Scientist: The target is a GNAT family acetyltransferase from Actinomycetaceae, and the binder is an 87-residue minibinder.

Target sequence: MAIKIVNEASKVVVDGMNRLLPQLSSSATSMSEEDVARFLEQPSTTLFVYTPDDDPDNILGMLTLVVFEIPTGIRAWVEDVVVAEETRGQGAGRQLVDASVEYAHKIGAKTVDLTSRPTREAANRLYRRTGFEQRETNVYRYNC

Starting binder: GKKLSPEEREERIEYLKDRVRVLIEFLRRNLRKLKRKMKRLRRALKRGASRAEIRRDARAVRAHMKFIRRQLKILRAVQAELAAVSQ

The two are predicted to dock like this:
């Protein structure tokens, strides 16, 4: 199994993302190749994918890393972590998270943040094992 | 502040070399992203797109250029540290 960074939109990437997106949100709509290209062109985003060594076109997991600069430093956030159901329990999530955190650190981020619902016990165990600490802070959402 | 053992110094050098490599690839990826963004702007101009669309695309190009300049500063700082530790 390998972790790769996606550089360009392609049919393989678009199809792989569209297979995984419904697991993130039941209301997710398919992305066109143009949608994926616009997503990948953002300077702040890096898309990591999890693929078999003998079938690199088979995208079995993905993670979006967002790295941006504000006056207090370079920040990084992990978003939209998803692993194909048939691959769960094989360490895919850990490999994606580890790769993204190492990458963020090397490009200058001092910290990597994420949010996770308290009820997502398996995900929360994964984040602790990969080195994340739960912060005492509030997360507020404004619905527009 | 502490002096590095020969082994610690060598580990630091390898780490910094790896950081330089990763930063260069990150910048190369972002230069490709910028080229595509500029191509989108040129197509919008040729198509006669609205003034609002043109301004939005131009702002995105300028913001992306600024981001690249900041990342170049980081790369130069890491290269300077690597040079200093290597002496």
């Amino acid at each position: 199994m390998a972790i790769k960074i996606v550089n360009e939109a392609s049919k393989v990437v678009v199809d792989g993302m569209n297979r995984l997106l419904p697991q993130l949100s039941s209301s997710a709509t398919s992305m066109s190749e143009e949608d994926v290209a616009r997503f990948l062109e953002q300077p702040s985003t890096t898309l990591f994918v999890y693929t078999p060594d003998d079938d690199p076109d088979n995208i079995l997991g993905m993670l979006t890393l967002v790295v941006f600069e504000i006056p207090t430093g370079i920040r990084a956030w992990v978003e939209d972590v998803v692993v194909a159901e048939e691959t769960r329990g094989q360490g895919a999530g850990r490999q994606l998270v580890d790769a993204s955190v190492e990458y963020a650190h090397k490009i200058g981020a001092k910290t990597v943040d994420l949010t996770s619902r308290p009820t997502r016990e398996a995900a929360n165990r994964l984040y602790r094992r990969t080195g994340f600490e739960q912060r005492e802070t509030n997360v507020y959402r404004y619905n527009c | 502040g502490k002096k590095l053992s020969p082994e610690e110094r060598e580990e630091r050098i390898e780490y910094l070399k790896d950081r330089v490599r990763v930063l260069i690839e990150f910048l190369r990826r972002n230069l490709r992203k910028l080229k595509r963004k500029m191509k989108r702007l040129r197509r919008a101009l040729k198509r006669g797109a609205s003034r609002a669309e043109i301004r939005r695309d131009a702002r995105a190009v300028r913001a992306h250029m600024k981001f690249i300049r900041r990342q170049l500063k980081i790369l130069r700082a890491v290269q300077a540290e690597l040079a200093a530790v290597s002496q």

What is the site like?

Colleague: It spans helices, strands and loops, mixing hydrophobic target residues such as V67, Y103 and I107 with charged ones such as E41, E69 and K106. Every structure and outcome we discuss is a computed prediction, with no assay behind it. The starting binder has no reliably placed pose.

Scientist: The first step is F67S with R70H. Does that make it a weaker binder?

Colleague: No, predicted binding is about unchanged. Binder helix 2 gives up a phenyl ring and a positive charge, but neither version docks convincingly, so there are no contacts to compare. The start remains the running best.

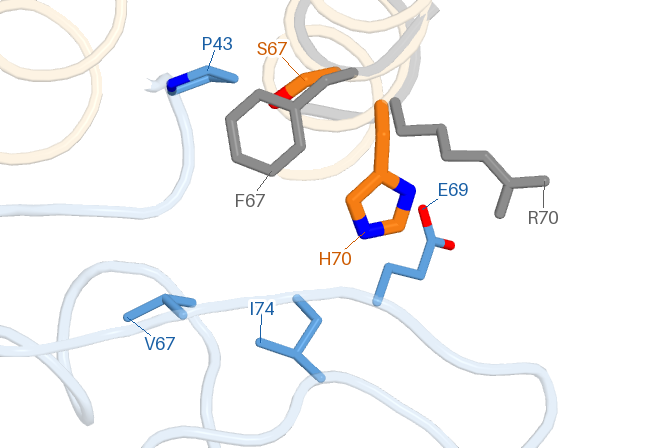
F67S and R70H near target P43, V67, E69 and I74, with old side chains gray, new ones orange and target residues blue. Dashes in these pictures mark polar contacts in a single prediction; some don't hold up in repeat predictions, and the text doesn't count them.

Scientist: True or false: L23M, in helix 1, would outperform the running best.

Colleague: False, they are predicted to tie. The flexible methionine only grazes target K106 and I107, and leucine stays.

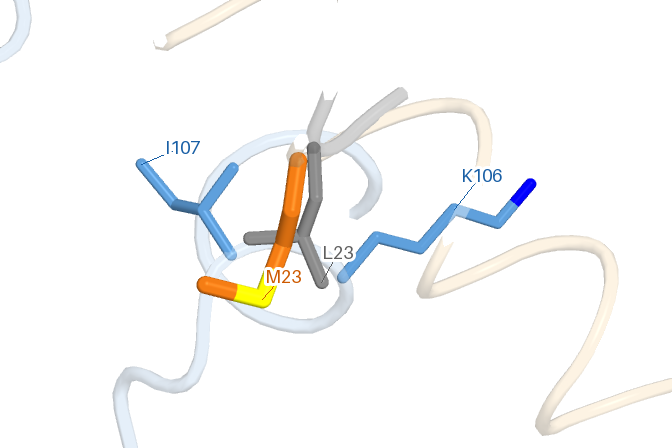
L23M beside target K106 and I107.

Scientist: Do the prospects for binding survive F26Y with N30Q?

Colleague: Yes, and predicted binding improves. Helix 1 now has a defined pose: Y26 rests against target Y103 and I107, while Q30 lies against target P43 and hydrogen-bonds to its backbone. A ring on a hydrophobic patch and an amide reaching the backbone plausibly fix the helix in place, though neither mutation can be credited alone. Both carry forward.

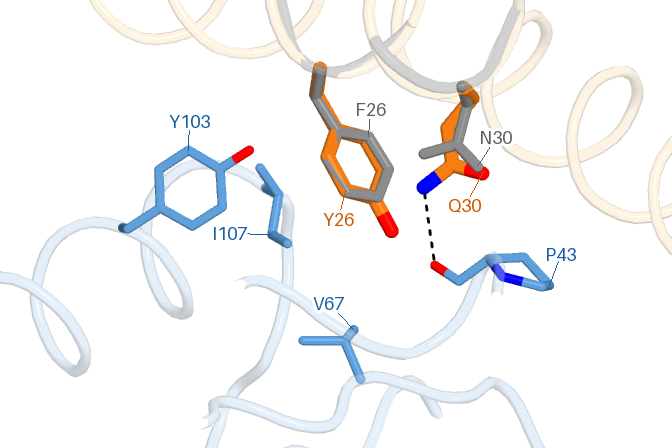
F26Y and N30Q with target P43, V67, Y103 and I107.

Scientist: Does L23I with R29E weaken binding?

Colleague: Yes, it is predicted to, so both are dropped. In helix 1, L23 packs against target I107, which isoleucine only brushes. E29 keeps arginine's hydrogen bond to target N7 but loses its contact with target I5, and binder R32 loses its own bond to N7. Either mutation could be responsible.

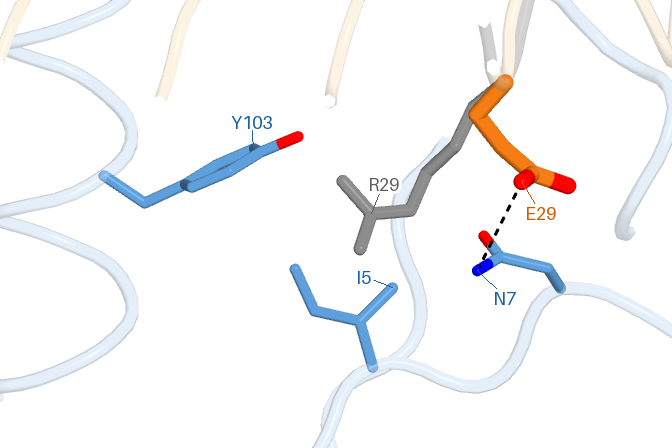
R29E near target I5, N7 and Y103.

Scientist: True or false: V22L with R56M would beat the running best.

Colleague: False, it is predicted to fall far behind, with no dependable pose. Binder V22, in helix 1, sits against target Y103 and K106, whereas R56, in helix 2, makes no steady contact. Crowding by the larger leucine is a reasonable guess, but the pair doesn't isolate it.

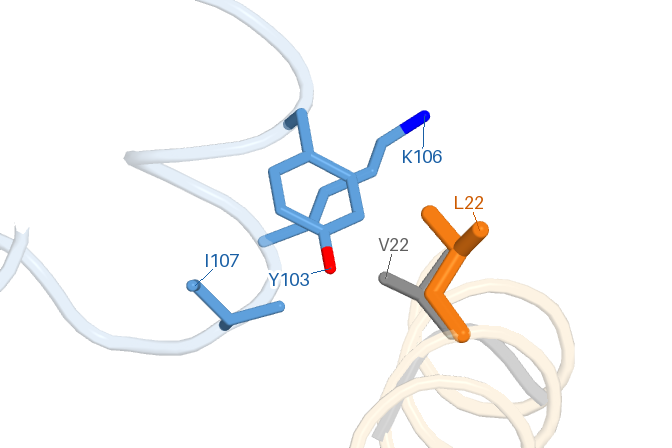
V22L with target Y103, K106 and I107.

Scientist: Does binding survive Y26R with R70Y intact?

Colleague: No, modelled binding weakens. Binder R26 still lies on target Y103 and I107, and even hydrogen-bonds to Y103. Binder Y70 touches target E69 but cannot replace arginine's salt bridge, and binder R40 loses its bridge to target E34. The cost may come from lost charge pairs, or from putting a charge on a hydrophobic patch.

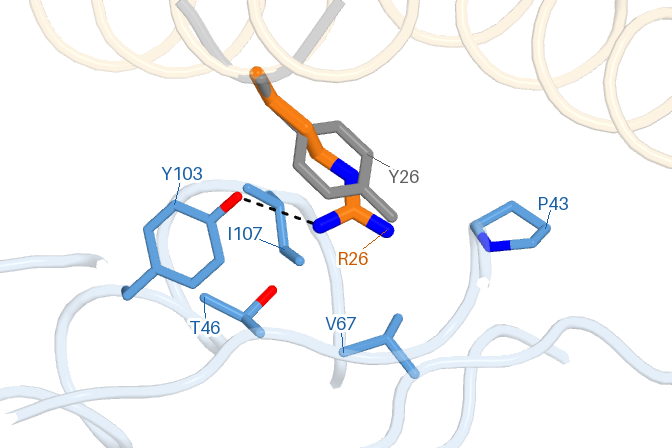
Y26R among target P43, V67, Y103 and I107.

Scientist: Does L23E with K33R make a weaker binder?

Colleague: Yes, far weaker in the prediction, and the pose becomes uncertain. K33, in helix 1, hydrogen-bonds to the backbone of target L40, Q42 and T45, an arrangement that arginine's broad tip may not fit. E23 also puts a charge where leucine meets target I107. Either could do the damage.

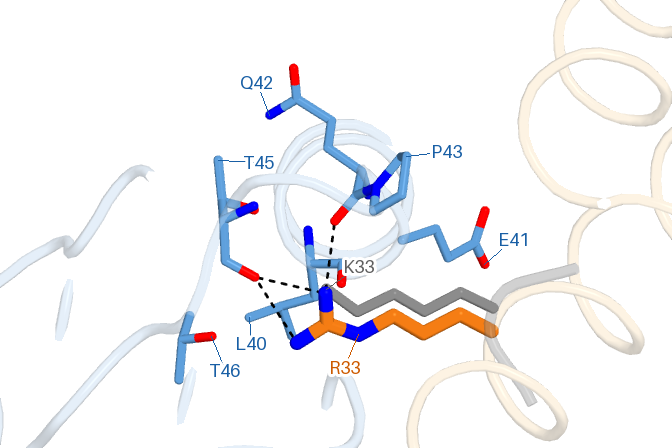
K33R with target L40, E41, Q42 and T45.

Scientist: True or false: the binder's I74V variant would outperform the running best.

Colleague: False, a tie is expected. This helix 2 isoleucine only skims the target's own I74, and valine skims that and target I107, so little seems to depend on the missing methyl group. The running best stands.

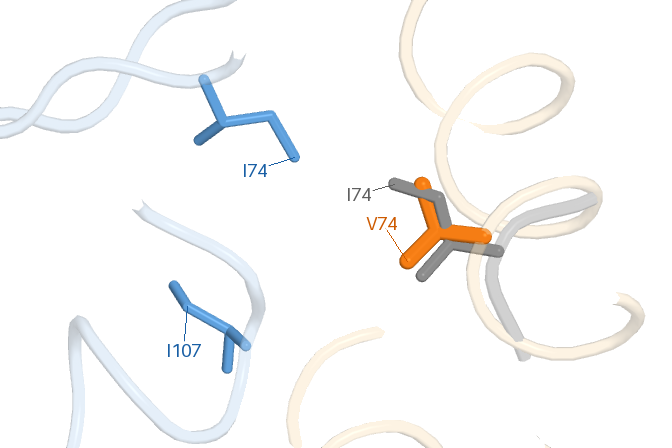
Binder I74V near target I74 and I107.

Scientist: Does binding come through R19Y with R29F intact?

Colleague: No, computed binding drops sharply, leaving no trustworthy pose. In helix 1, R19 hydrogen-bonds to the backbone of target K106, and R29 to target N7. Rigid rings may fit poorly where these flexible, polar side chains lie, though their separate effects are unknown.

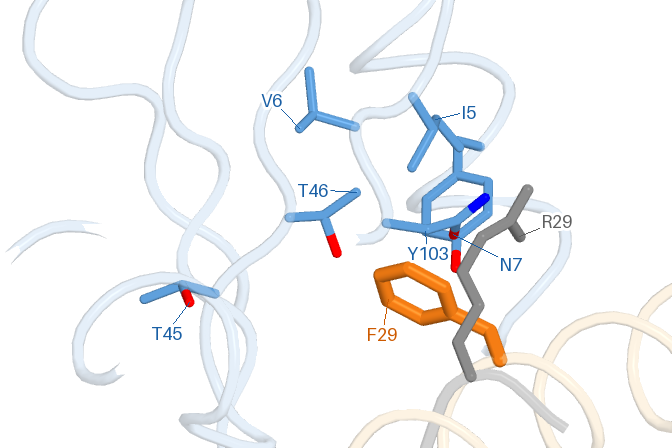
R29F near target I5, N7 and Y103.

Scientist: Does D18G with R19S weaken the binder?

Colleague: Yes, predicted binding is weaker. Binder S19 keeps the bond to the backbone of target K106, but the D18 salt bridge and both residues' packing against that lysine go. A new bond from binder Y15 to the backbone of target H105 apparently doesn't compensate. Glycine may also loosen helix 1.

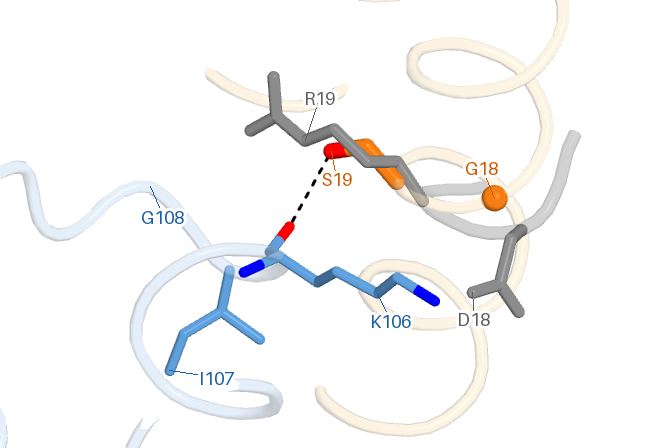
D18G and R19S with target K106, I107 and G108.

Scientist: True or false: Y26L would bind better than the running best.

Colleague: False, it is expected to underperform. Leucine keeps tyrosine's contact with target I107 but loses target Y103. Binder R29 switches its hydrogen bond from target N7 to Y103, and binder R32 and R40 lose polar contacts. The broad ring seems better at spanning this patch.

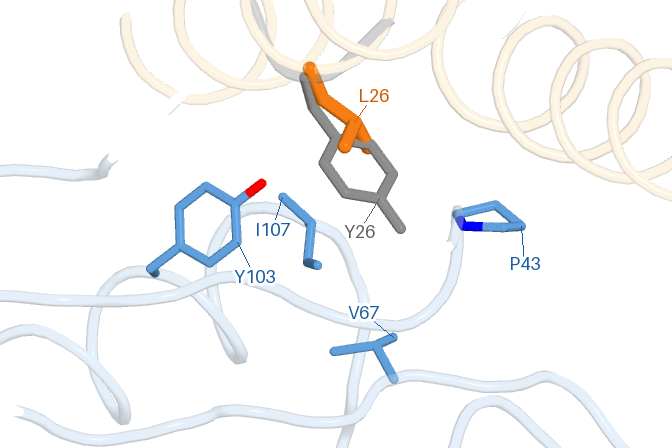
Y26L with target P43, V67, Y103 and I107.

Scientist: Does binding hold up when Y26L comes with R40K?

Colleague: No, it again weakens in the model. Binder L26 still misses target Y103. Farther along helix 1, R40 forms salt bridges with target E34 and E41, while lysine finds no steady partner. Since Y26L loses by itself, the share due to R40K is unclear.

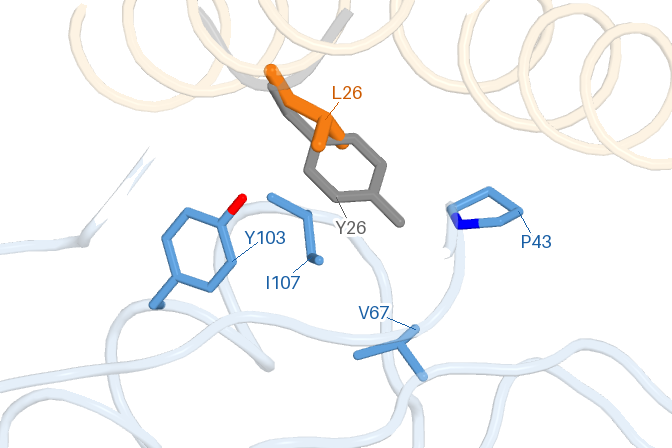
Y26L beside target P43, V67, Y103 and I107.

Scientist: Does D18K make this a weaker binder?

Colleague: Yes, far weaker by prediction, with no settled pose. Binder D18 forms a salt bridge with target K106, so reversing its charge probably turns attraction into repulsion. The running best is still the F26Y, N30Q design.

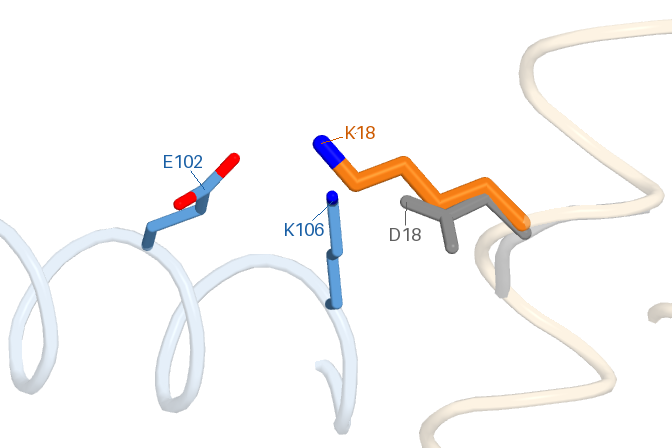
The D18K variant laid onto the earlier design's pose, near target E102 and K106.

Scientist: True or false: H64Q with I74V would outperform the running best.

Colleague: True, it is predicted to, and both carry forward. In helix 2, Q64 rests on target P43 as histidine does, and V74 stays peripheral. Binder R29 gains a hydrogen bond to target Y103 and binder F67 meets target S44, while binder R32, K33 and R40 lose some contacts. I74V alone ties, which points to H64Q or the combination, but the contacts don't clearly explain the gain.

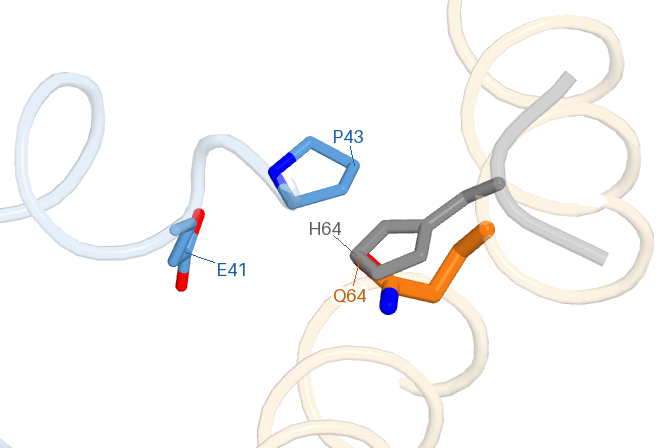
H64Q near target E41 and P43.

Scientist: Does binding survive R29A intact?

Colleague: Yes, essentially intact in the prediction. Alanine gives up the packing against target I5 and the hydrogen bonds to target N7 and Y103, which suggests they add little net benefit. With no improvement, arginine stays.

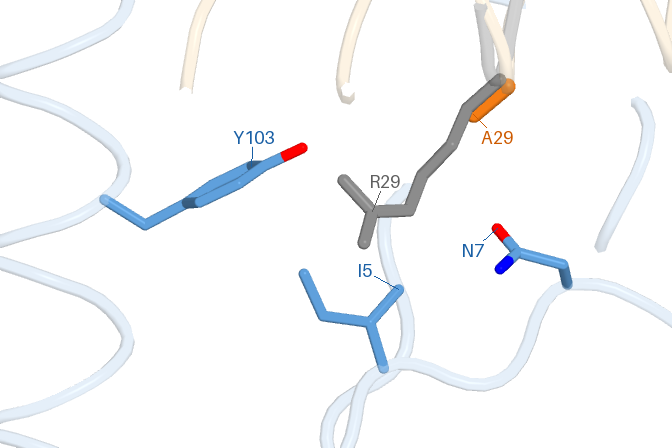
R29A with target I5, N7 and Y103.

Scientist: Does Q71F make a weaker binder?

Colleague: No, a stronger one is predicted, and the mutation is kept. This helix 2 glutamine hardly reaches target I107, whereas phenylalanine settles against target V67, I74 and I107. The ring probably buries hydrophobic surface that the polar amide leaves unused.

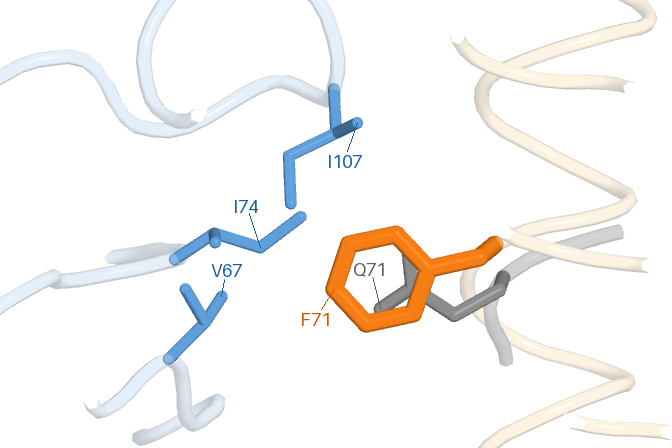
Q71F with target V67, I74 and I107.

Scientist: True or false: D18E would beat the running best.

Colleague: False, computed binding is level. Glutamate keeps the packing and salt bridge with target K106, suggesting that charge matters more than length here. Binder R36 gains a bond to the backbone of target N7 without evident benefit. Aspartate stays.

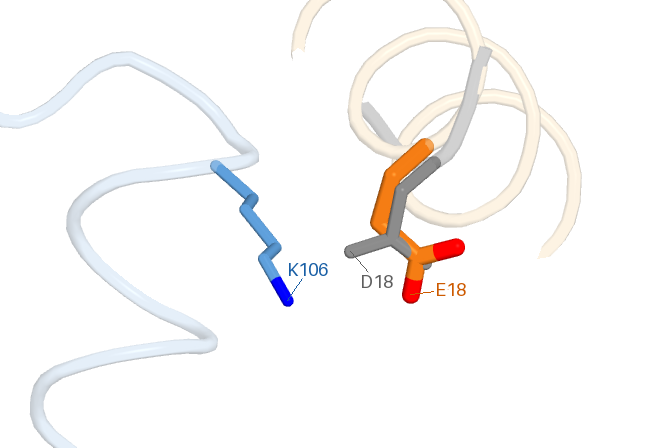
D18E beside target K106.

Scientist: Does binding survive R36Q intact?

Colleague: Yes, it is predicted to stay about the same. This helix 1 position loses its salt bridge to target E41, perhaps cheaply because binder K33, K37 and R40 also engage that glutamate. The mutation isn't kept.

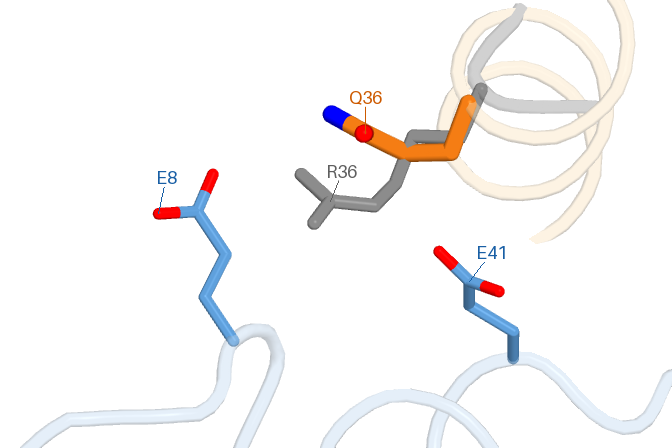
R36Q near target E8 and E41.

Scientist: Which design is best overall?

Colleague: The one carrying F26Y, N30Q, H64Q, Q71F and I74V. It is predicted to bind far better than the start, with a confidently modelled interface.

Final binder: GKKLSPEEREERIEYLKDRVRVLIEYLRRQLRKLKRKMKRLRRALKRGASRAEIRRDARAVRAQMKFIRRFLKVLRAVQAELAAVSQ

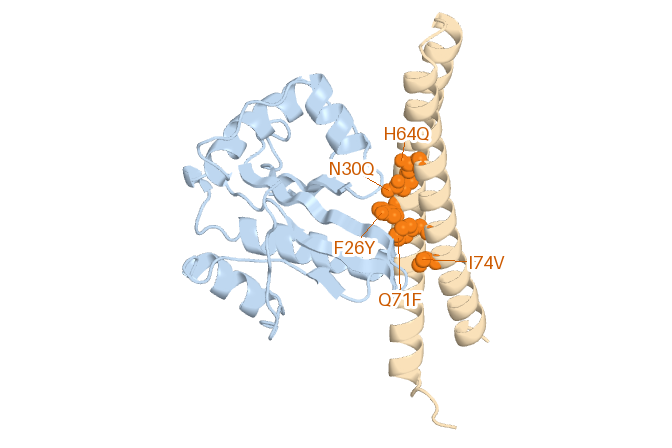
The whole final complex, with the target pale blue, the binder pale orange and side chains that differ from the start as orange spheres.

Scientist: So what does this target want from a binder?

Colleague: The predictions favor aromatic rings on its hydrophobic patch: binder Y26 against target Y103 and I107, and binder F71 against target V67, I74 and I107, with binder V22 and L23 alongside. They also favor an acidic side chain at binder position 18, facing target K106.

Around that core, the favored design bonds to the target's backbone: binder R19 to K106, Q30 to P43, and K33 to L40, Q42 and T45. Binder Q64 and F67 cover target P43, while binder R40 and R70 pair with target E41 and E69, respectively. Binder positions 29, 36 and 74 tolerate at least some smaller side chains.

The predictions argue most clearly against a positive charge at binder position 18 and leucine at 26. With less certainty, because the mutations come in pairs, they also disfavor extra bulk at 22, charge at 23 or 26, arginine at 33, and aromatic rings at 19 and 29.